User: The target is the DUF3828 domain-containing protein from Chryseobacterium, and the binder is a 68-residue minibinder.

Target sequence: MVKFLVLLLSWFSFSADISPQEQEVKNSFKKFNQSYQAHKNYRKIPQNILSKDLLFYIDLAQKKENQSAENVKWSDSPTDKPDIIEGDVFSSLYEGFNEYKILSCTIKNNTARLKLELKNTRFKPIIVWNDDCILIKENGIWKVDNFIFGKKDASFKDTHNIFKSFMHFEQPPVK

Starting binder sequence: MLTDEERIRIALEAWRAVNAFILAMLDAGAPSSEEGRETMKAALDIQEALRDYIYAAQDRAREEERRR

Modelled complex:
Amino acid sequence: MVKFLVLLLSWFSFSADISPQEQEVKNSFKKFNQSYQAHKNYRKIPQNILSKDLLFYIDLAQKKENQSAENVKWSDSPTDKPDIIEGDVFSSLYEGFNEYKILSCTIKNNTARLKLELKNTRFKPIIVWNDDCILIKENGIWKVDNFIFGKKDASFKDTHNIFKSFMHFEQPPVK
Amino acid sequence: MLTDEERIRIALEAWRAVNAFILAMLDAGAPSSEEGRETMKAALDIQEALRDYIYAAQDRAREEERRR
């Protein structure tokens, strides 16, 4: 009798390590990842899982891509490739990731930070690196806001930096 | 009245000034506030109008050159 009671109490202490809020953050990231793995195209990620800030950066970038396409269409070389964002905007690695592991979750107010181990197993040897994902709670829902790139040879600091850097291509409307 | 070359020049100057404002607001972190996003959206709408104005003037200028 007493021995079973002690074991049950030990069992309950293991259960106390995961908060409901932490589980919500992780579930939001898993939903984002399902869409990410299906498309690998920032324009095809459902807008209801992305933060307002990130959606605004995406809208700006898409407008610049469209302007570049117009410039090429009416240029002397209309079959040239327009300026577009190339490579993965959610990964240090240009080719993106196909496996992830959540190493930790830190939540402060309406901001969450997931420390991630990311892999691309299509390379030999397998490429492994660490990025962080920032989520923001908006109207009761955790939304993906940014990736902080941790790979030493990453060309950009984070997802926002990719979009901001692209916006600095002027693209004046001169045919 | 303005010539089409003058229309293009004036509208491009305005477009570039608005573009510089958008980039400065973006670099200052304006997208993280509703006021900043609304202001930048209005600026983008102005740029679209200026673009359409420039394209129309360019098309007229090219048509005049072909008839020459």

Structures and outcomes here are both computed: the verdicts come from predicted interface scores, not from measured affinities. The first step joins two swaps in the binder's loop between helix 1 and helix 2, P31H + S32K. What do they do?

Reply: The pair scores above the parent sequence. Before the change, P31 rests against the target's F56 and Y57, while S32 only grazes the target's D53. H31 keeps both aromatic neighbours, adds contact with D53 and forms a hydrogen bond to Y57. K32 now lies against D53. A likely reason is charge: lysine is positive and D53 negative, whereas serine is neutral. The swaps come together, so neither can claim the gain alone. Both are carried forward, and the parent sequence now has H31 and K32.

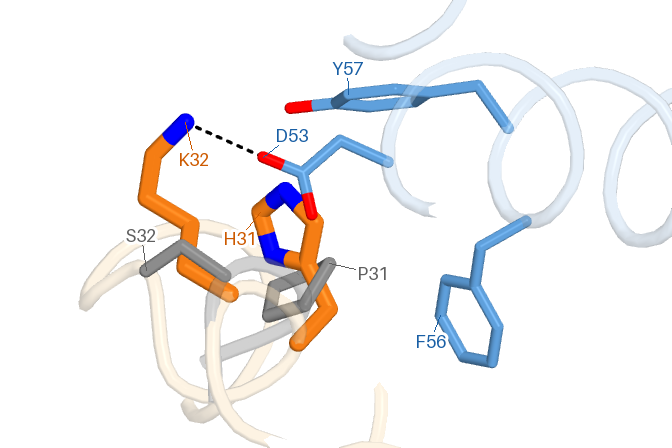
Close-up of P31H and S32K beside the target's D53, F56 and Y57, with the old side chains gray, the new ones orange and the target's residues blue. Here and below, any dashes link polar atoms that lie close in one sampled model; only those that persist from model to model count as bonds in the text.

User: The next step moves to helix 2 with E34D + R51T. E34 has no lasting contact with the target, and R51 lies against the target's P173. How does the pair fare?

Reply: Predicted affinity stays about level, so the parent sequence is unchanged. D34 comes just within reach of the target's K52, and T51 still rests on P173, as the arginine did. Elsewhere, the binder's Y55 gains a hydrogen bond to the target's N71, while R16 loses its packing against E170. One inference is that P173, being nonpolar, has little need of arginine's charge, so the smaller threonine can stand in for it.

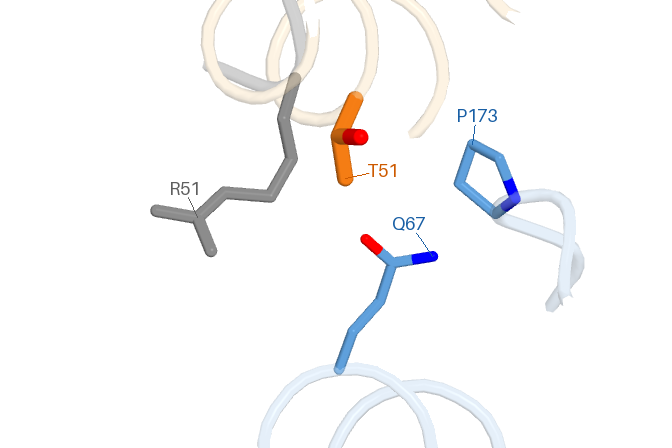
Close-up of R51T, with the target's Q67 and P173.

User: Now M25L in helix 1 + Q58N in helix 2. M25 has no steady target contact, but Q58 lies along K175, the target's last residue, and its side chain hydrogen-bonds to the backbone there. Does shortening it matter?

Reply: The predicted effect is negative, and the parent sequence stays. N58 loses K175 and leans on the target's W74 instead. L25 is as free of the target as M25 was. Changes also appear in helix 1: R16 loses its salt bridge with the target's E170, and W15 trades P173 for F169. Losing an attraction between opposite charges could plausibly cost something, but this step can't say which swap is responsible.

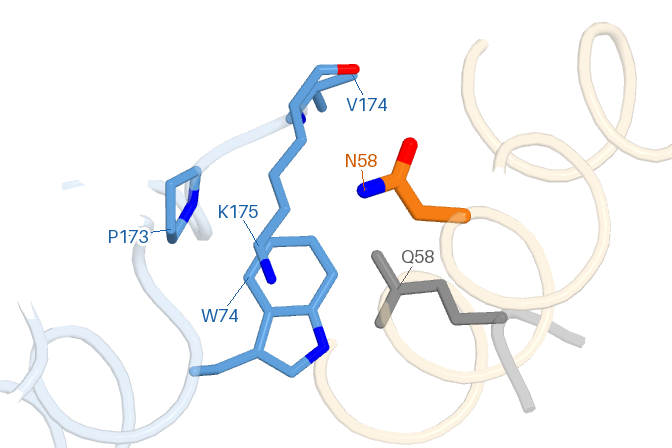
Close-up of Q58N, with the target's W74, P173, V174 and K175.

User: What if position 58 loses its polar group altogether? This step is Q58A + R62E, both in helix 2. In the parent sequence, Q58 and R62 each touch K175 and hydrogen-bond to its backbone.

Reply: Predicted binding is about as strong as before, so neither swap is kept. That is striking, because the contacts thin out: A58 only brushes K175, E62 has no steady partner, and K32 loses its packing against D53. The inference is that the side-chain contacts with K175 add little to the prediction. It sits at the very end of the target chain.

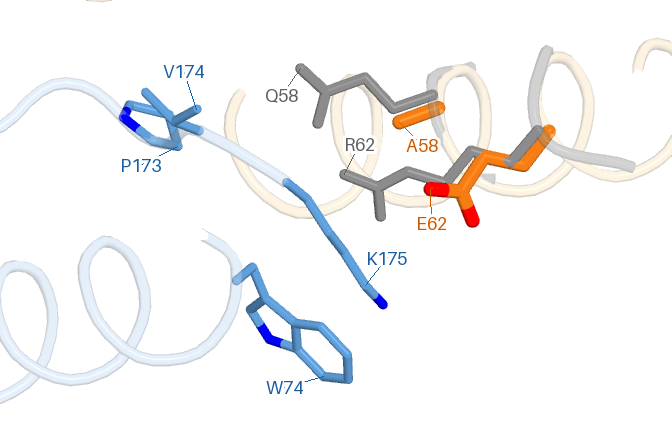
Close-up of Q58A and R62E, with the target's W74, P173, V174 and K175.

User: Next come three swaps among greasy residues: L23I in helix 1, with L44I + I54L in helix 2. L23 touches the target's M167 and H168, L44 sits on L60 and K63, and I54 lightly meets P173. Does the shape of the side chain count?

Reply: Not visibly: the trio scores level with the parent sequence, which stays as it was. I23 keeps H168 but loses M167, I44 holds both of its neighbours, and L54 settles more firmly on P173. All three swaps exchange one branched hydrocarbon for another of the same size, which probably explains why so little changes. Small gains and losses could still be cancelling out within the group.

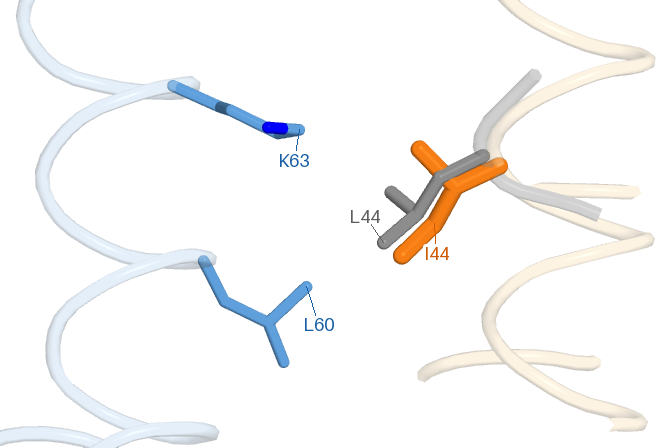
Close-up of L44I, with the target's L60 and K63.

User: Q58N now returns by itself, in the same parent sequence. What does it do without M25L?

Reply: It scores below the parent sequence, so Q58N is enough to bring a loss without M25L. N58 still hydrogen-bonds to the backbone of K175, but it now rests on V174. Once again R16 loses its salt bridge with E170, and W15 moves from P173 to F169. The direct contacts at position 58 don't explain the drop, since the hydrogen bond survives. The lost salt bridge in helix 1 is a more plausible cause, though that is only an inference. The parent sequence keeps Q58.

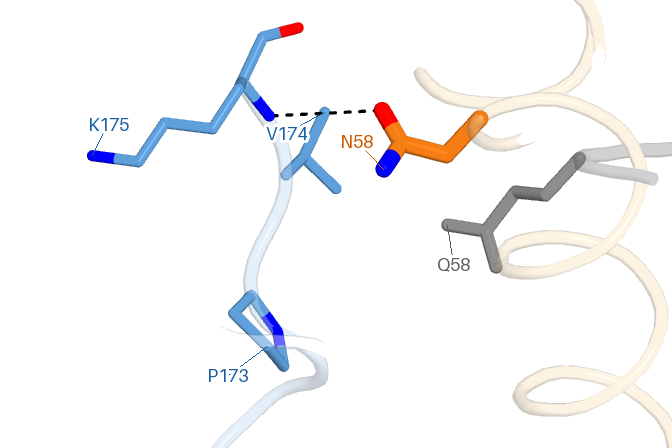
Close-up of Q58N on its own, with the target's P173, V174 and K175.

User: This step is L26Y in helix 1 + M40T in helix 2. L26 sits among the target's Y57, L60, K164 and M167, and M40 covers F56. Is a larger ring at 26 and a smaller side chain at 40 an improvement?

Reply: Predicted affinity falls, and neither swap is carried forward. Y26 keeps all four neighbours and adds a hydrogen bond to the backbone of K164, so its own contacts look sound. T40 still touches F56, but threonine is smaller and more polar than methionine, which may suit an aromatic ring less well. Y55 and Q58 also let go of K175. The two swaps aren't separated, so the blame can't be assigned.

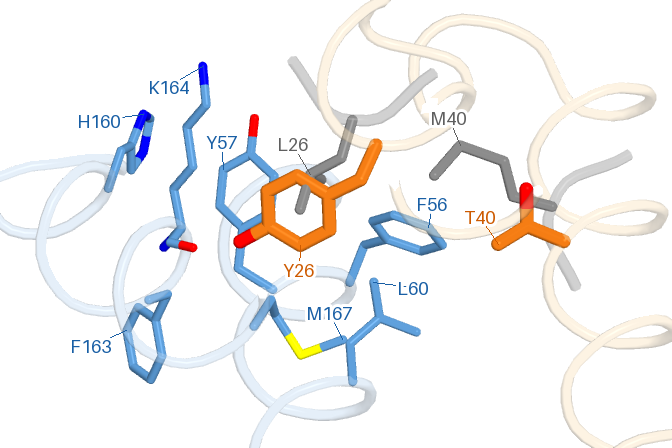
Close-up of L26Y and M40T, with the target's F56, Y57, L60, H160, F163, K164 and M167.

User: Now three together: I10L in helix 1, with E34D + Q58A in helix 2. Neither I10 nor E34 has a steady target contact, while Q58 still holds K175. What happens?

Reply: Predicted binding is stronger, and all three swaps join the parent sequence. L10 remains clear of the target, D34 comes close to K52, and A58 gives up K175 entirely. Around them, R51 gains contact with the target's E70, I54 with P173, and Y55 exchanges its hydrogen bond to Q67 for one to N71. K32 loses its packing against D53, however, and R16 its packing against E170. The contacts don't single out a cause, and the credit belongs to the group.

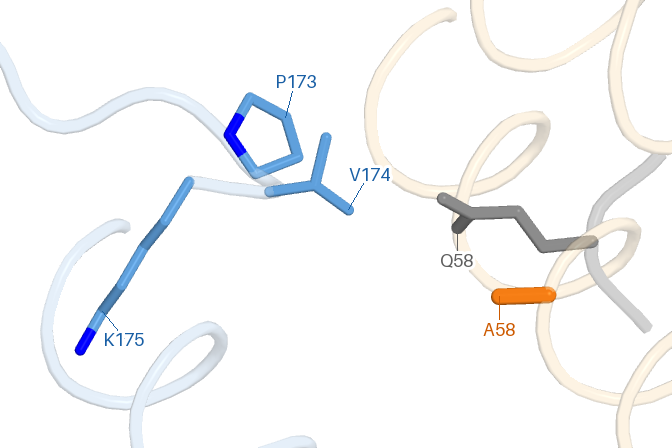
Close-up of Q58A, with the target's P173, V174 and K175.

User: From that new parent sequence, the next step changes three helix 2 residues: R37Q + L44Q + Y55T. R37 rests on F56 but sits near K52, which has the same charge. L44 covers L60 and K63. Y55 touches W74 and P173, and hydrogen-bonds to N71 and to the backbone of P173. Can smaller or neutral groups replace them?

Reply: The trio scores below the parent sequence and is dropped. Q37 escapes the like charge and hydrogen-bonds to D53, and Q44 keeps its neighbours. T55 is left with no steady contact at all. Threonine has no aromatic ring to cover W74 and P173, so position 55 is a reasonable suspect. K32 also loses a salt bridge with D53, and the three swaps remain untested apart.

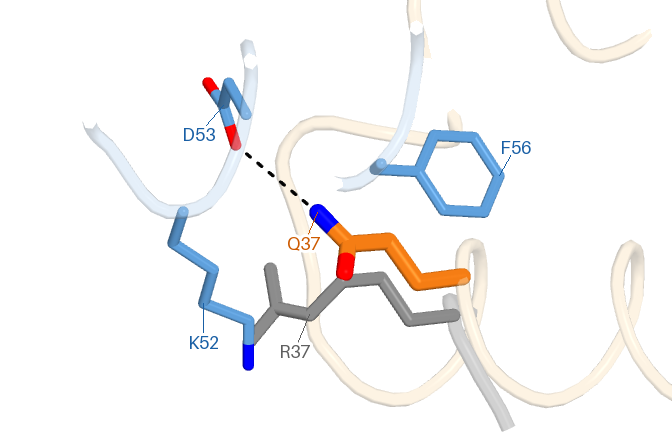
Close-up of R37Q, with the target's K52, D53 and F56.

User: Next, L23E in helix 1, with M40L + L44F in helix 2. That puts a charge where L23 meets M167 and H168, and a ring where L44 meets L60 and K63. How does it turn out?

Reply: Predicted binding is weaker, so the parent sequence stands. E23 makes only fleeting contact with M167, H168 and F169. L40 holds F56 as methionine did, while F44 keeps K63 but exchanges L60 for F169. In helix 1, R16 replaces its salt bridge to E170 with a hydrogen bond to Q171. A negative charge is a poor match for nonpolar M167, which may be part of the trouble, but no swap is isolated.

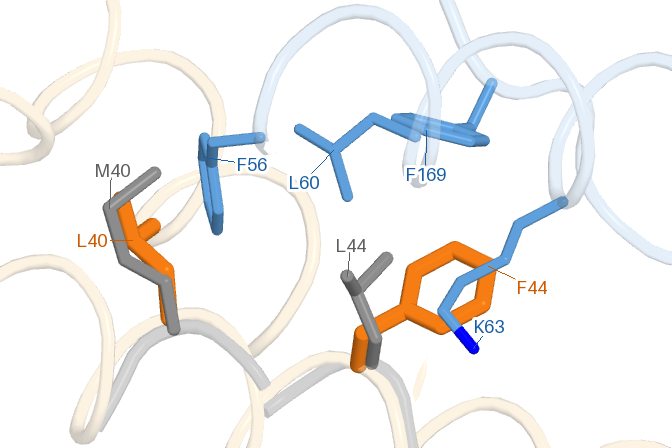
Close-up of M40L and L44F, with the target's F56, L60, K63 and F169.

User: A single swap follows in helix 2: I54T, where the isoleucine rests on P173. Does a more polar side chain work there?

Reply: The predicted effect is negative, and this time only one swap can be responsible. T54 leaves P173 and touches V174 instead. Threonine replaces part of isoleucine's hydrocarbon with a hydroxyl, probably a poorer match for a nonpolar proline. Helix 1 changes too: W15 loses P173, and R16 loses its salt bridge with E170. The parent sequence keeps I54.

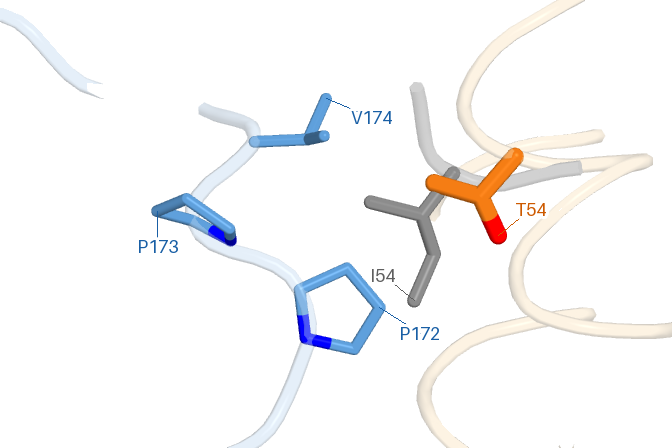
Close-up of I54T, with the target's P172, P173 and V174.

User: Now L26I in helix 1 + R51H in helix 2. L26 still sits among Y57, L60, K164 and M167, and R51 touches E70 and P173. What do the predictions say?

Reply: Predicted affinity falls, and both swaps are set aside. I26 keeps L60 and M167 but loses Y57 and K164. H51 turns to Q67 and P172 and gains a hydrogen bond to N71, while giving up E70 and P173. D27 also loses its hydrogen bond to H168. The thinner greasy contact at position 26 may contribute, but the histidine changed at the same time.

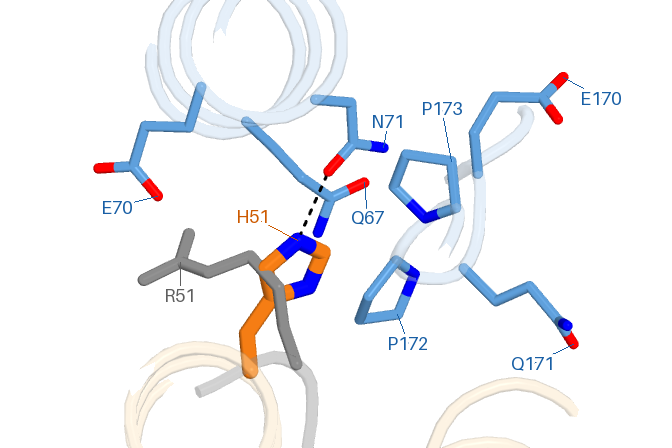
Close-up of R51H, with the target's Q67, E70, N71, E170, Q171, P172 and P173.

User: R51T comes back, this time alone and in a parent sequence that already carries D34. What does it do here?

Reply: It scores above the parent sequence and is carried forward. T51 loses E70 but keeps P173 and forms a hydrogen bond to Q67. The binder's W15 also gains packing and a hydrogen bond to Q67. A likely reason is size: the shorter side chain may leave room for W15 to approach. One blemish is that D52 now lies near E70, which is also negative. Paired with E34D in an earlier parent sequence, the same swap made no clear difference, so its value seems to depend on its surroundings.

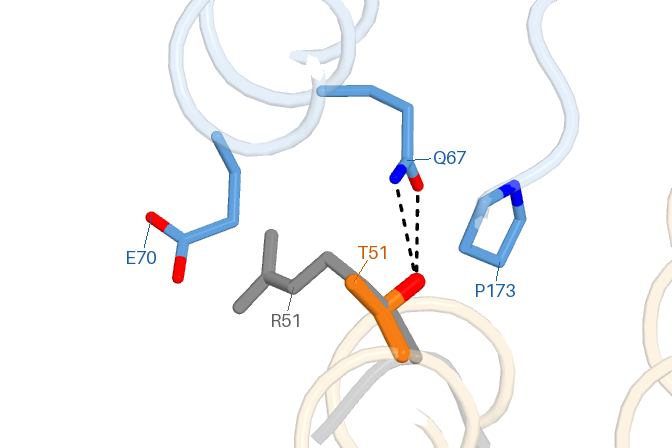
Close-up of R51T in the later parent sequence, with the target's Q67, E70 and P173.

User: Another lone swap: L12A in helix 1. L12 only skims the target's P172 and P173. Is it dispensable?

Reply: The predictions say no: A12 scores below the parent sequence, which keeps its leucine. A12 merely grazes V174, and D52 is no longer close to E70, which ought to be a relief if anything. Alanine offers much less greasy surface, a possible reason for the loss, but the contacts are too slight to explain it fully.

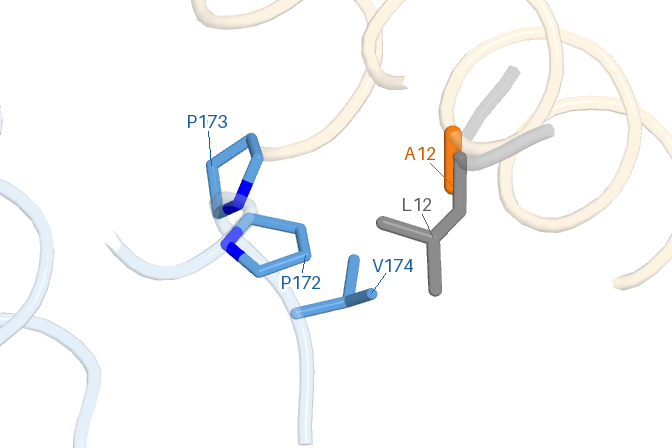
Close-up of L12A, with the target's P172, P173 and V174.

User: L12A now appears with L23V in helix 1 and Y55I in helix 2. Y55 is well placed here, touching E70, N71, W74, P173 and V174, with hydrogen bonds to N71 and to the backbone of V174. What is the result?

Reply: Predicted binding is far weaker, a large drop, and nothing is kept. A12 touches P172, and V23 still meets M167 and H168. I55 retains only W74 and P173 and has lost both hydrogen bonds, as expected for a side chain with no polar group. W15 loses its hydrogen bond to Q67, and R16 its salt bridge with E170. L12A is unfavourable alone, but the size of this fall can't be divided among the three.

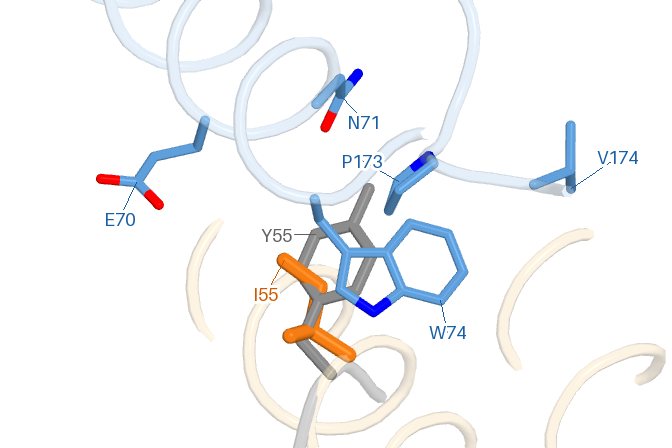
Close-up of Y55I, with the target's E70, N71, W74, P173 and V174.

User: This step combines L26I in helix 1, K32R in the loop and D59A in helix 2. L26 has its four usual neighbours, K32 forms a salt bridge with D53, and D59 lies against W74. Does the trio help?

Reply: It scores below the parent sequence, so all three are rejected. I26 loses Y57 again, and A59 hardly meets W74. R32 keeps the salt bridge to D53, as its positive charge would suggest. W15 loses Q67 and P173. Less contact at positions 26 and 59 is a plausible reason, but the swaps aren't separated.

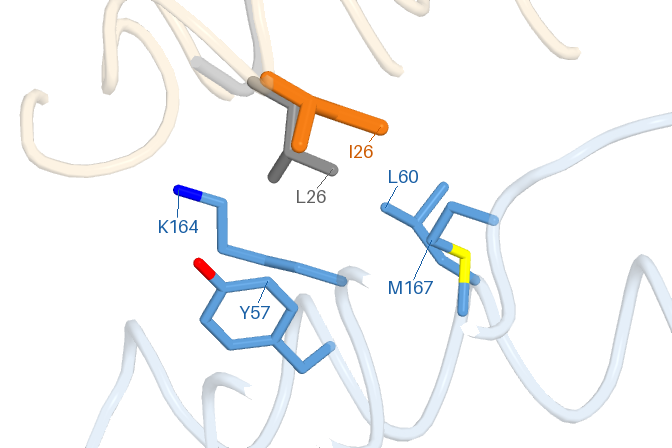
Close-up of L26I, with the target's Y57, L60, K164 and M167.

User: Which sequence comes out on top, and what does this target want from a binder?

Reply: The best design is the parent sequence left by the lone R51T swap. It carries I10L, P31H, S32K, E34D, R51T and Q58A, and scores far above the start.

Final binder sequence: MLTDEERIRLALEAWRAVNAFILAMLDAGAHKSDEGRETMKAALDIQEALTDYIYAAADRAREEERRR

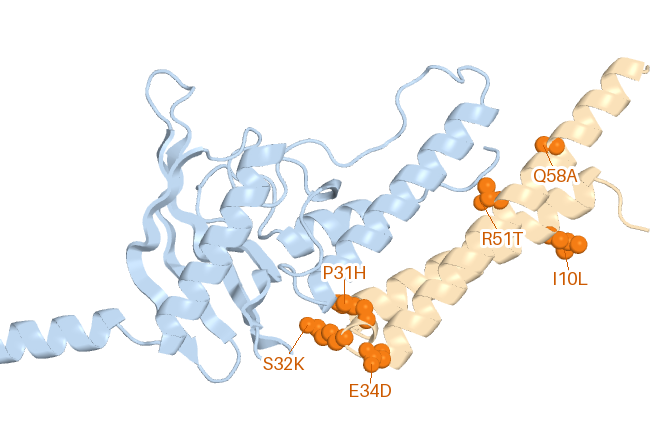
The whole final complex, with the target pale blue, the binder pale orange and the side chains that differ from the start shown as orange spheres.

The predictions favor a greasy core flanked by a few polar anchors. In helix 1, L23 and L26 cover M167 and its neighbours. Isoleucine at 23 is tolerated within a neutral group, while every change at 26 falls in a losing group. L12 is worth keeping despite its faint contacts. In helix 2, M40 covers F56 and L44 covers L60 and K63. Isoleucine at 44 seems tolerable, while glutamine and phenylalanine there appear only in losing groups. Position 54 favors a hydrocarbon side chain against P173, and threonine is unfavourable there on its own.

Y55 offers both a ring and a hydroxyl, and both of its replacements belong to losing groups. T51 suits the final setting beside Q67 and P173. At 58, avoid asparagine; alanine is acceptable in the groups tested. A positive residue at 32 suits D53. W15 and R16 are never swapped, but R16's salt bridge with E170 disappears in several of the weaker steps, so it looks worth protecting.